Designing an antibody against a DUF202 domain-containing protein

The target is a DUF202 domain-containing protein from Luteitalea sp. Its site is mostly helical and brings together two stretches of the chain: the amino-terminal end, where arginines lie among hydrophobic residues, and a later segment bearing tyrosines and small side chains.

Target sequence: MNRTLLLFWLRRFAIIFVSAGLGLGLVERAQQGSAASYASVVAWSALAAGVAASLATYWAYKRSCALPPRSSDGKS

Starting antibody Fv: VH: QVQLKQSGPGLVQPGGSLSITCTVSGFSLTGHAVHWVRQSPGKGLEWLGVIDLEGFADYNTPFTSRLSINKDNSKSQVFFKMNSLQSNDTAIYYCARQASIIDDYLDYWGQGTLVTVSA VL: DIQMTQSPVILSVSPGERVSFSCRASQSVSNNLHWYQQRTNGSPRLLIKYANQLVSGIPSRFSGSGSGTDFTLSINSVESEDIADYYCQQSYLGPMTFGAGTKLELK

In silico complex, binder last:
């Protein structure tokens, strides 16, 4: 198991899952009141978090393949 | 040209502290984890810990109480500090780059820092 | 922790001979096994990644094989510059662990 990869992905997933869950959960509560169903909120939040965490991991990988940025002075 | 350059050799009294700076060039510390590995006659190559892209460190279990790894992305420097050194901590200490977030092999290594703990 | 056992401790060969280095893991490490070369007074140098993938810039006389618990590094025609210690390292399960190494020397 690549521990660095796993921890990076999990931190991203957790942040996005909580944020999306709170946002979608508040919308569901506002629209449905006491009849709100949070199973769909959890499912969509997990899907969004999984996709976003995977995209963030891909971007981190692409960044590691890039040449280092040069300083604003135009020299090494 | 990827390079990891380590601060020079150290002589440490028993119970003393060790500090090594690994200065990197040719890549960004925001894109690569940096590992620390030591090499001693008694235990050979031994993994000590890692600092990841985001600055979180993880340590091998025997060292969790006395090892600290930090970095400064803007200076391209990784800092290794170990406390309470004893004679069996005499070793060559290396910093090494993890190839990517996905690829966890160590593709570039520093020149090593010889640390001698006087016995 | 996963124990990595390398054998033999020393290999003595003549230039031009084929040589093989053995590495055995105490449990499966899949293909997360990497080979390093260390010349006298030098730092480790990555040779083979993921059991059998030759790293860019490494001579093609080096090759790797195996998966799971048993791995082999081979040099098909040893040259004098290949005198070094050779280490296997697993990255499958933390902490990363290294074999004790095999010393290659010329007769």

Antibody residues carry the prefix H: for the heavy chain or L: for the light chain and are numbered sequentially along each; target residues have no prefix. All structures and effects described here are computed predictions, and real binding may differ. The starting antibody is the first working design.

The first step changes H:glutamate 54 to arginine and H:glutamine 98 to threonine, and is expected to reduce affinity. H:Glu54, in CDR-H2, rests against Phe8 and forms salt bridges with Arg11 and Arg12, while H:Gln98, in CDR-H3, hydrogen-bonds to Thr4. The variant cannot be placed reliably on the target, so its contacts are unknown. Charge repulsion and a lost hydrogen bond are both plausible causes.

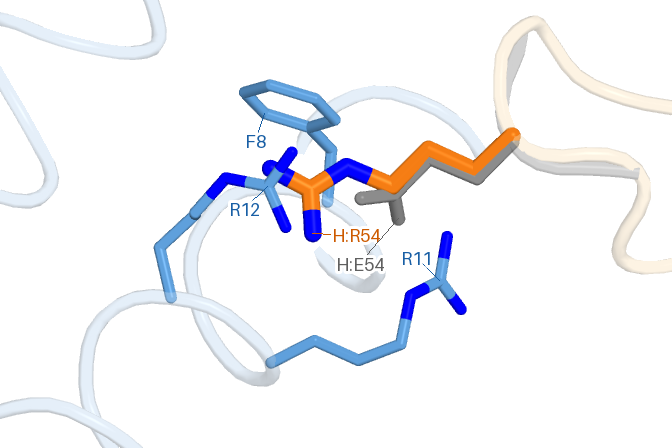
H:glutamate 54 to arginine, overlaid on the earlier pose, with the old side chain gray, the new one orange, and target Phe8, Arg11 and Arg12 blue. Throughout, dashed lines are the polar contacts of just the one model drawn; a bond that most other predictions lack is treated as absent in the text.

Changing H:threonine 30 to serine and H:aspartate 58 to lysine is also expected to reduce affinity. H:Thr30, in CDR-H1, only grazes Arg63, but H:Asp58, in CDR-H2, forms a salt bridge with Arg3. No dependable complex emerges, perhaps because lysine sets one positive charge against another.

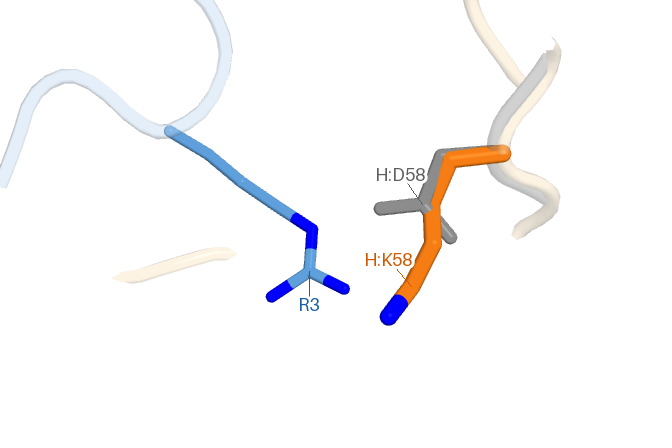
H:aspartate 58 to lysine, overlaid on the earlier pose beside target Arg3.

The next step takes H:aspartate 58 to phenylalanine and H:glutamine 98 to glycine. Expected affinity falls, and the binding position is uncertain. Phenylalanine could lie against Arg3 but cannot balance its charge, and glycine has no side chain to offer Thr4.

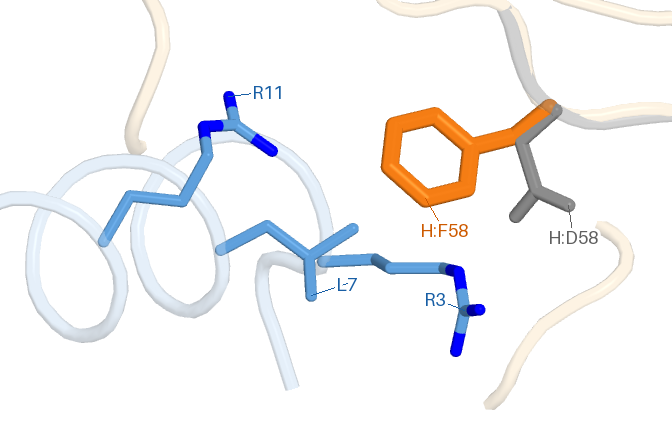
H:aspartate 58 to phenylalanine, overlaid on the earlier pose near target Arg3, Leu7 and Arg11.

Together, H:alanine 33 to glycine and H:glutamine 98 to tyrosine are expected to reduce affinity. Both original residues sit near Thr4, which H:Ala33 brushes from CDR-H1. The new arrangement is unresolved, but glycine may loosen the loop, and a rigid ring may be unable to reproduce glutamine's hydrogen bond.

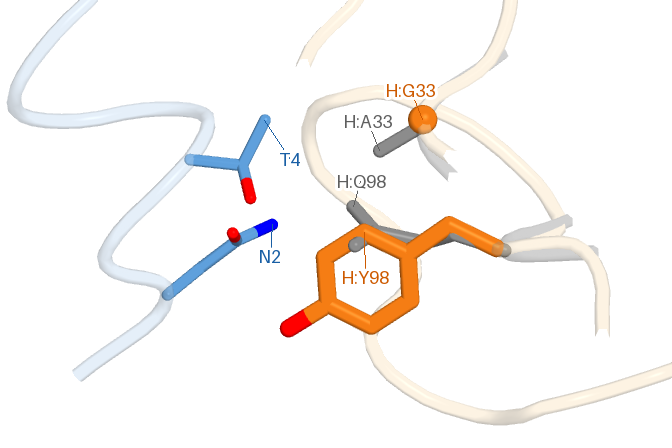
H:glutamine 98 to tyrosine and H:alanine 33 to glycine, overlaid on the earlier pose by target Asn2 and Thr4.

With H:glycine 26 to leucine and H:histidine 32 to leucine, reduced affinity is again expected. In CDR-H1, H:Gly26 scarcely reaches Pro68, whereas H:His32 lies against Ser64 and hydrogen-bonds to its backbone. A leucine side chain cannot make that bond, though without a trustworthy structure neither replacement can be singled out.

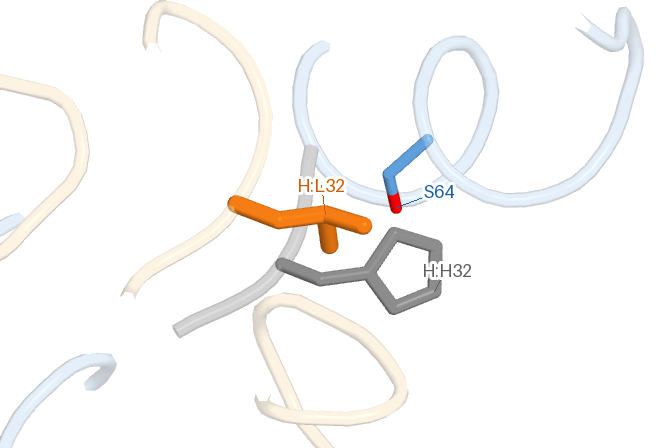
H:histidine 32 to leucine beside target Ser64.

Changing H:histidine 32 to serine and H:isoleucine 102 to alanine is expected to reduce affinity. H:Ile102, in CDR-H3, bonds to Asn2 through its backbone and leans on Tyr61. The variant's placement is unclear; the smaller side chains would presumably cover less of Ser64 and Tyr61.

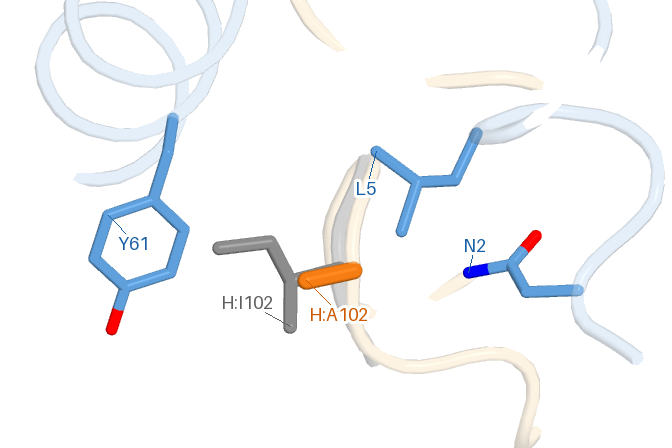
H:isoleucine 102 to alanine, overlaid on the earlier pose with target Asn2, Leu5 and Tyr61.

A single replacement, H:alanine 33 to leucine, lowers the expected affinity. Alanine's light contact with Thr4 gives way to no well-defined complex. A residue that makes little contact does not necessarily have space around it, and leucine may crowd its neighbors.

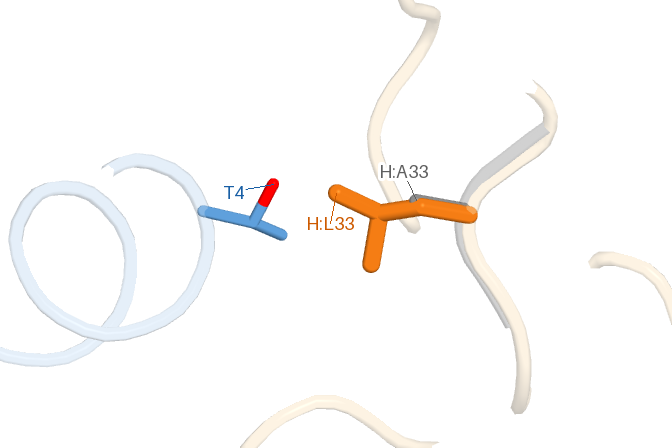
H:alanine 33 to leucine, overlaid on the earlier pose next to target Thr4.

Combining H:glutamate 54 to aspartate with H:glutamine 98 to tyrosine is expected to reduce affinity greatly. Aspartate retains the charge that suits Arg11 and Arg12, with a shorter reach, while tyrosine again replaces the partner of Thr4. With no reliable model of the variant, the contacts do not explain the size of the loss.

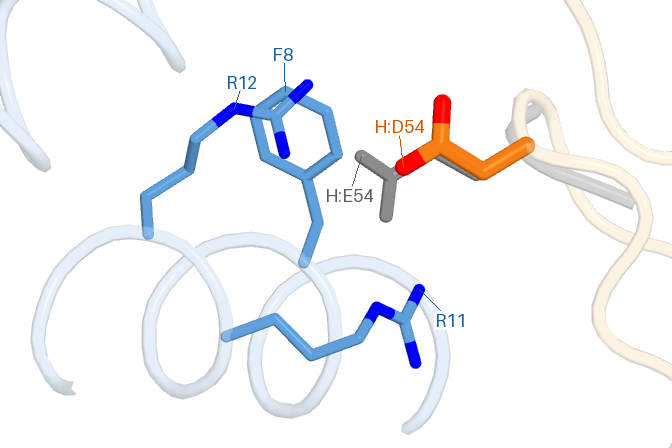
H:glutamate 54 to aspartate, overlaid on the earlier pose among target Phe8, Arg11 and Arg12.

On its own, H:glutamine 98 to threonine is expected to reduce affinity, and leaves the binding position unsettled. Threonine is polar but may be too short to reach Thr4. Because this replacement suffices for a loss, the first step cannot be blamed on its charge reversal alone.

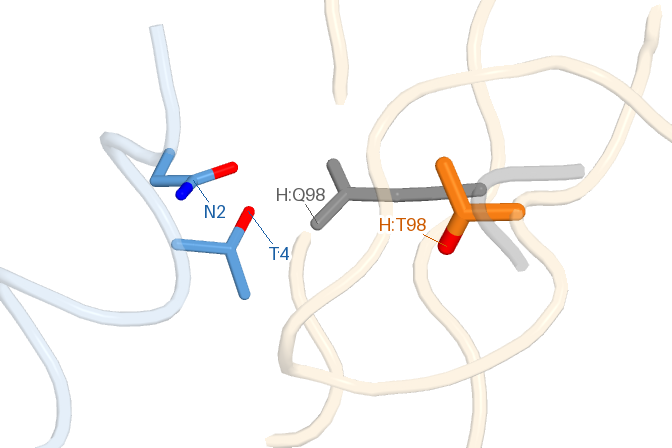
H:glutamine 98 to threonine near target Asn2 and Thr4.

For H:alanine 33 to tryptophan with H:isoleucine 102 to alanine, the expectation is reduced affinity. The pair adds bulk near Thr4 and removes hydrophobic surface beside Tyr61. Either could account for the lack of a convincing complex.

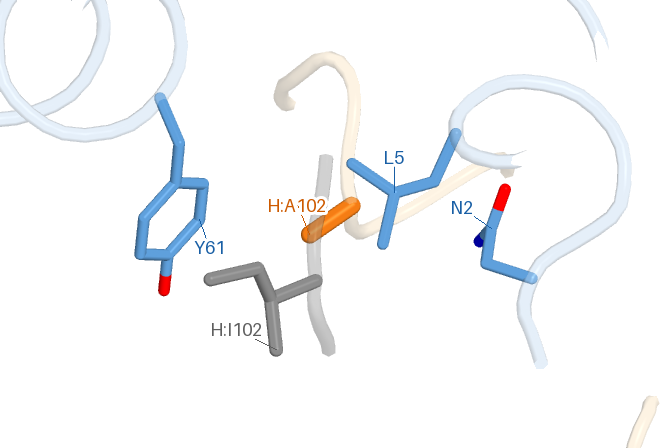
H:isoleucine 102 to alanine with target Asn2, Leu5 and Tyr61.

Changing H:alanine 33 to isoleucine is likewise expected to reduce affinity. Like leucine, it yields no clear placement, which supports the inference that room near Thr4 is limited. None of the replacements so far is kept.

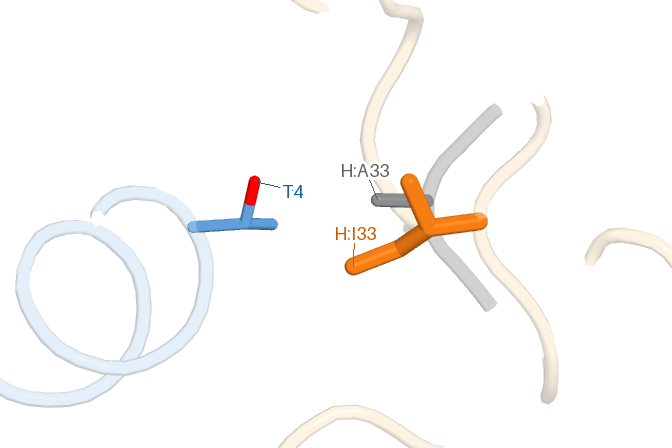
H:alanine 33 to isoleucine beside target Thr4.

The next step changes L:tyrosine 92 to threonine and L:glycine 94 to tyrosine, and is expected to enhance affinity. Both lie in CDR-L3. L:Thr92 preserves the backbone-to-backbone hydrogen bond with Met1, which needs no particular side chain. L:Gly94 has no consistent partner, but L:Tyr94 settles against Arg3. Aromatic rings pair well with arginine, so this contact may help, although the replacements are not tested separately. Both enter the working design.

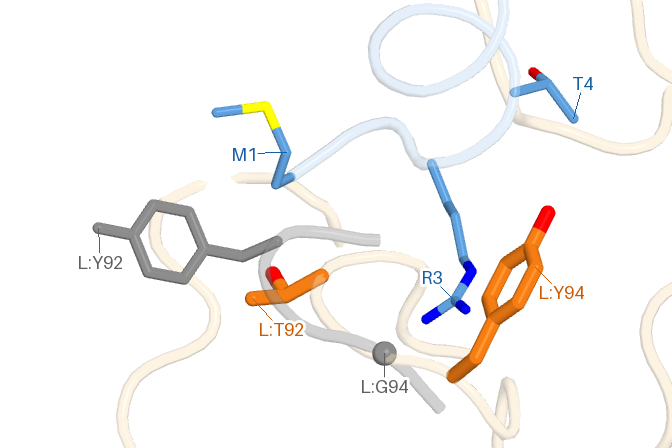
L:tyrosine 92 to threonine and L:glycine 94 to tyrosine with target Met1, Arg3 and Thr4.

Made alone, H:glutamate 54 to aspartate is expected to enhance affinity, and it is kept. The Phe8 contact and the salt bridges to Arg11 and Arg12 persist, so no new partner explains the gain. A shorter acid may hold the same partners while giving up less flexibility. The earlier large loss now seems tied to H:Tyr98 or to the combination, though the light chain has also changed since.

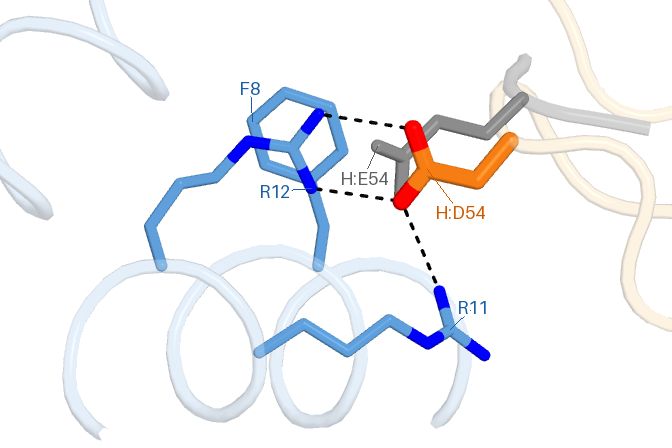
H:glutamate 54 to aspartate among target Phe8, Arg11 and Arg12.

Taking H:glycine 31 to glutamine and H:aspartate 54 to glycine is expected to reduce affinity sharply. H:Gly31 only skims Ser64, and glutamine may not fit there. Glycine at H:54 removes the acid that engages Arg11 and Arg12, a likely cost, though the variant gives no dependable structure to confirm it. The working design stands.

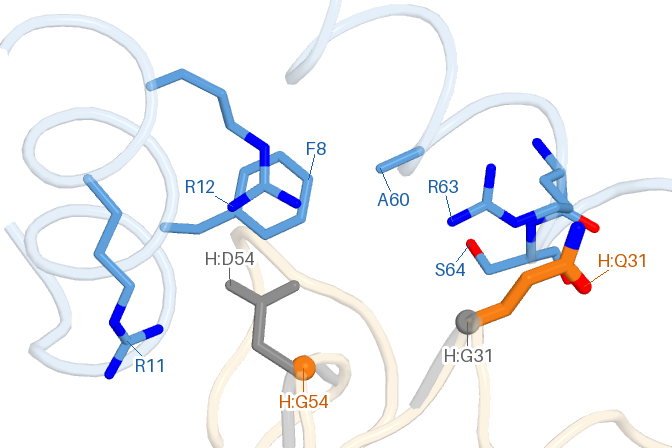
H:aspartate 54 to glycine and H:glycine 31 to glutamine, overlaid on the earlier pose near target Phe8, Arg11, Arg12, Arg63 and Ser64.

Changing H:serine 100 to asparagine and H:isoleucine 102 to tyrosine is expected to enhance affinity. H:Asn100 lies against Tyr61 as serine does. H:Tyr102 retains the backbone bond to Asn2 and the contact with Tyr61, and also reaches Leu5 and Thr57 and hydrogen-bonds to the backbone of Tyr58. Neighboring H:Ile101 gains contact with Thr57. A long ring with a polar tip seems well suited to spanning the two helices, though asparagine may contribute too. Both replacements are carried forward.

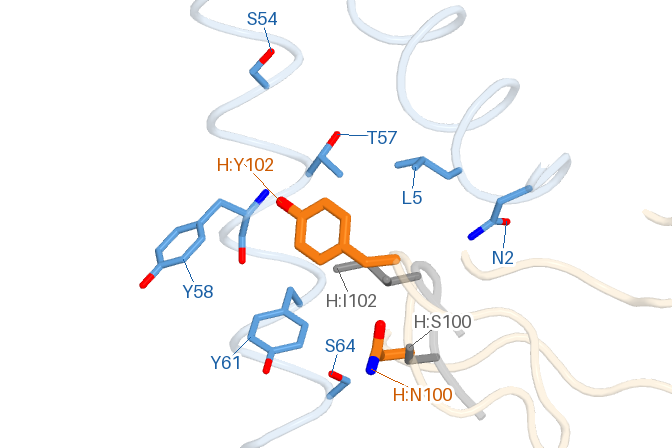
H:isoleucine 102 to tyrosine and H:serine 100 to asparagine with target Asn2, Leu5, Thr57, Tyr58 and Tyr61.

Lengthening H:aspartate 104 to glutamate is expected to reduce affinity, and is not kept. Either acid at this CDR-H3 position rests on Asn2. Elsewhere, H:Asp54 gains packing against Arg11 and L:Tyr94 a hydrogen bond to Thr4, but H:Tyr102 loses its bond to Tyr58. The longer side chain may shift the loop at a cost that the new contacts do not repay.

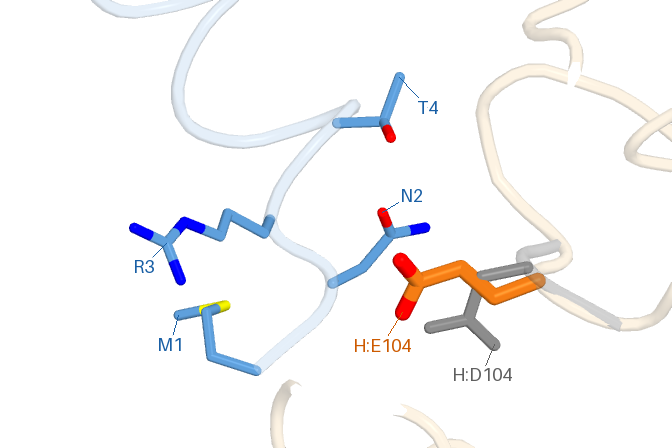
H:aspartate 104 to glutamate near target Met1, Asn2, Arg3 and Thr4.

The best design overall carries H:Asp54, H:Asn100, H:Tyr102, L:Thr92 and L:Tyr94, which together are expected to enhance affinity greatly over the start.

Final sequence: VH: QVQLKQSGPGLVQPGGSLSITCTVSGFSLTGHAVHWVRQSPGKGLEWLGVIDLDGFADYNTPFTSRLSINKDNSKSQVFFKMNSLQSNDTAIYYCARQANIYDDYLDYWGQGTLVTVSA VL: DIQMTQSPVILSVSPGERVSFSCRASQSVSNNLHWYQQRTNGSPRLLIKYANQLVSGIPSRFSGSGSGTDFTLSINSVESEDIADYYCQQSTLYPMTFGAGTKLELK

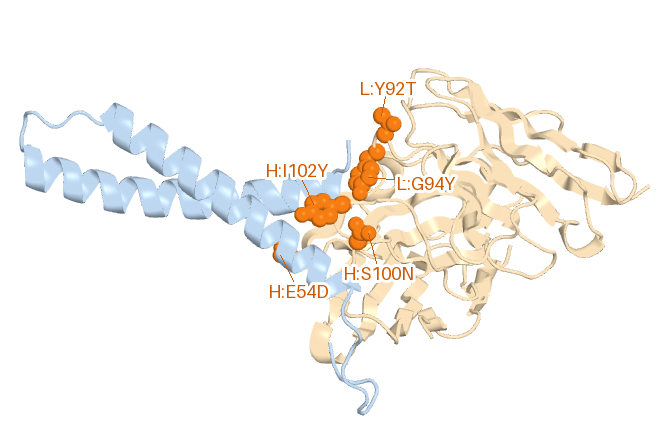
The whole final complex, with the target pale blue, the antibody pale orange, and side chains that differ from the start as orange spheres.

Against this target, the predictions favor an acidic CDR-H2 facing the arginines: H:Asp52 at Arg11, H:Asp54 at Arg11 and Arg12, and H:Asp58 at Arg3. Hydrophobic and aromatic side chains flank these pairs, with H:Leu53 on Phe8, H:Phe56 on Arg11 and L:Tyr94 on Arg3. In CDR-H3, they favor hydrophobic H:Ile101 and aromatic H:Tyr102 bridging the helices, with H:Asn100 beside Tyr61 and the shorter acid at H:104. Hydrogen bonds from H:Gln98 to Thr4, H:His32 to Ser64, and the backbones of H:Thr30 to Arg63 and L:Thr92 to Met1 complete the interface.

The predictions argue most directly against enlarging H:Ala33, exchanging H:Gln98 for threonine and lengthening H:Asp104. Paired replacements, which are less conclusive, also caution against removing or reversing the CDR-H2 charges, replacing H:His32, putting glycine or tyrosine at H:98, and shrinking the side chain at H:102.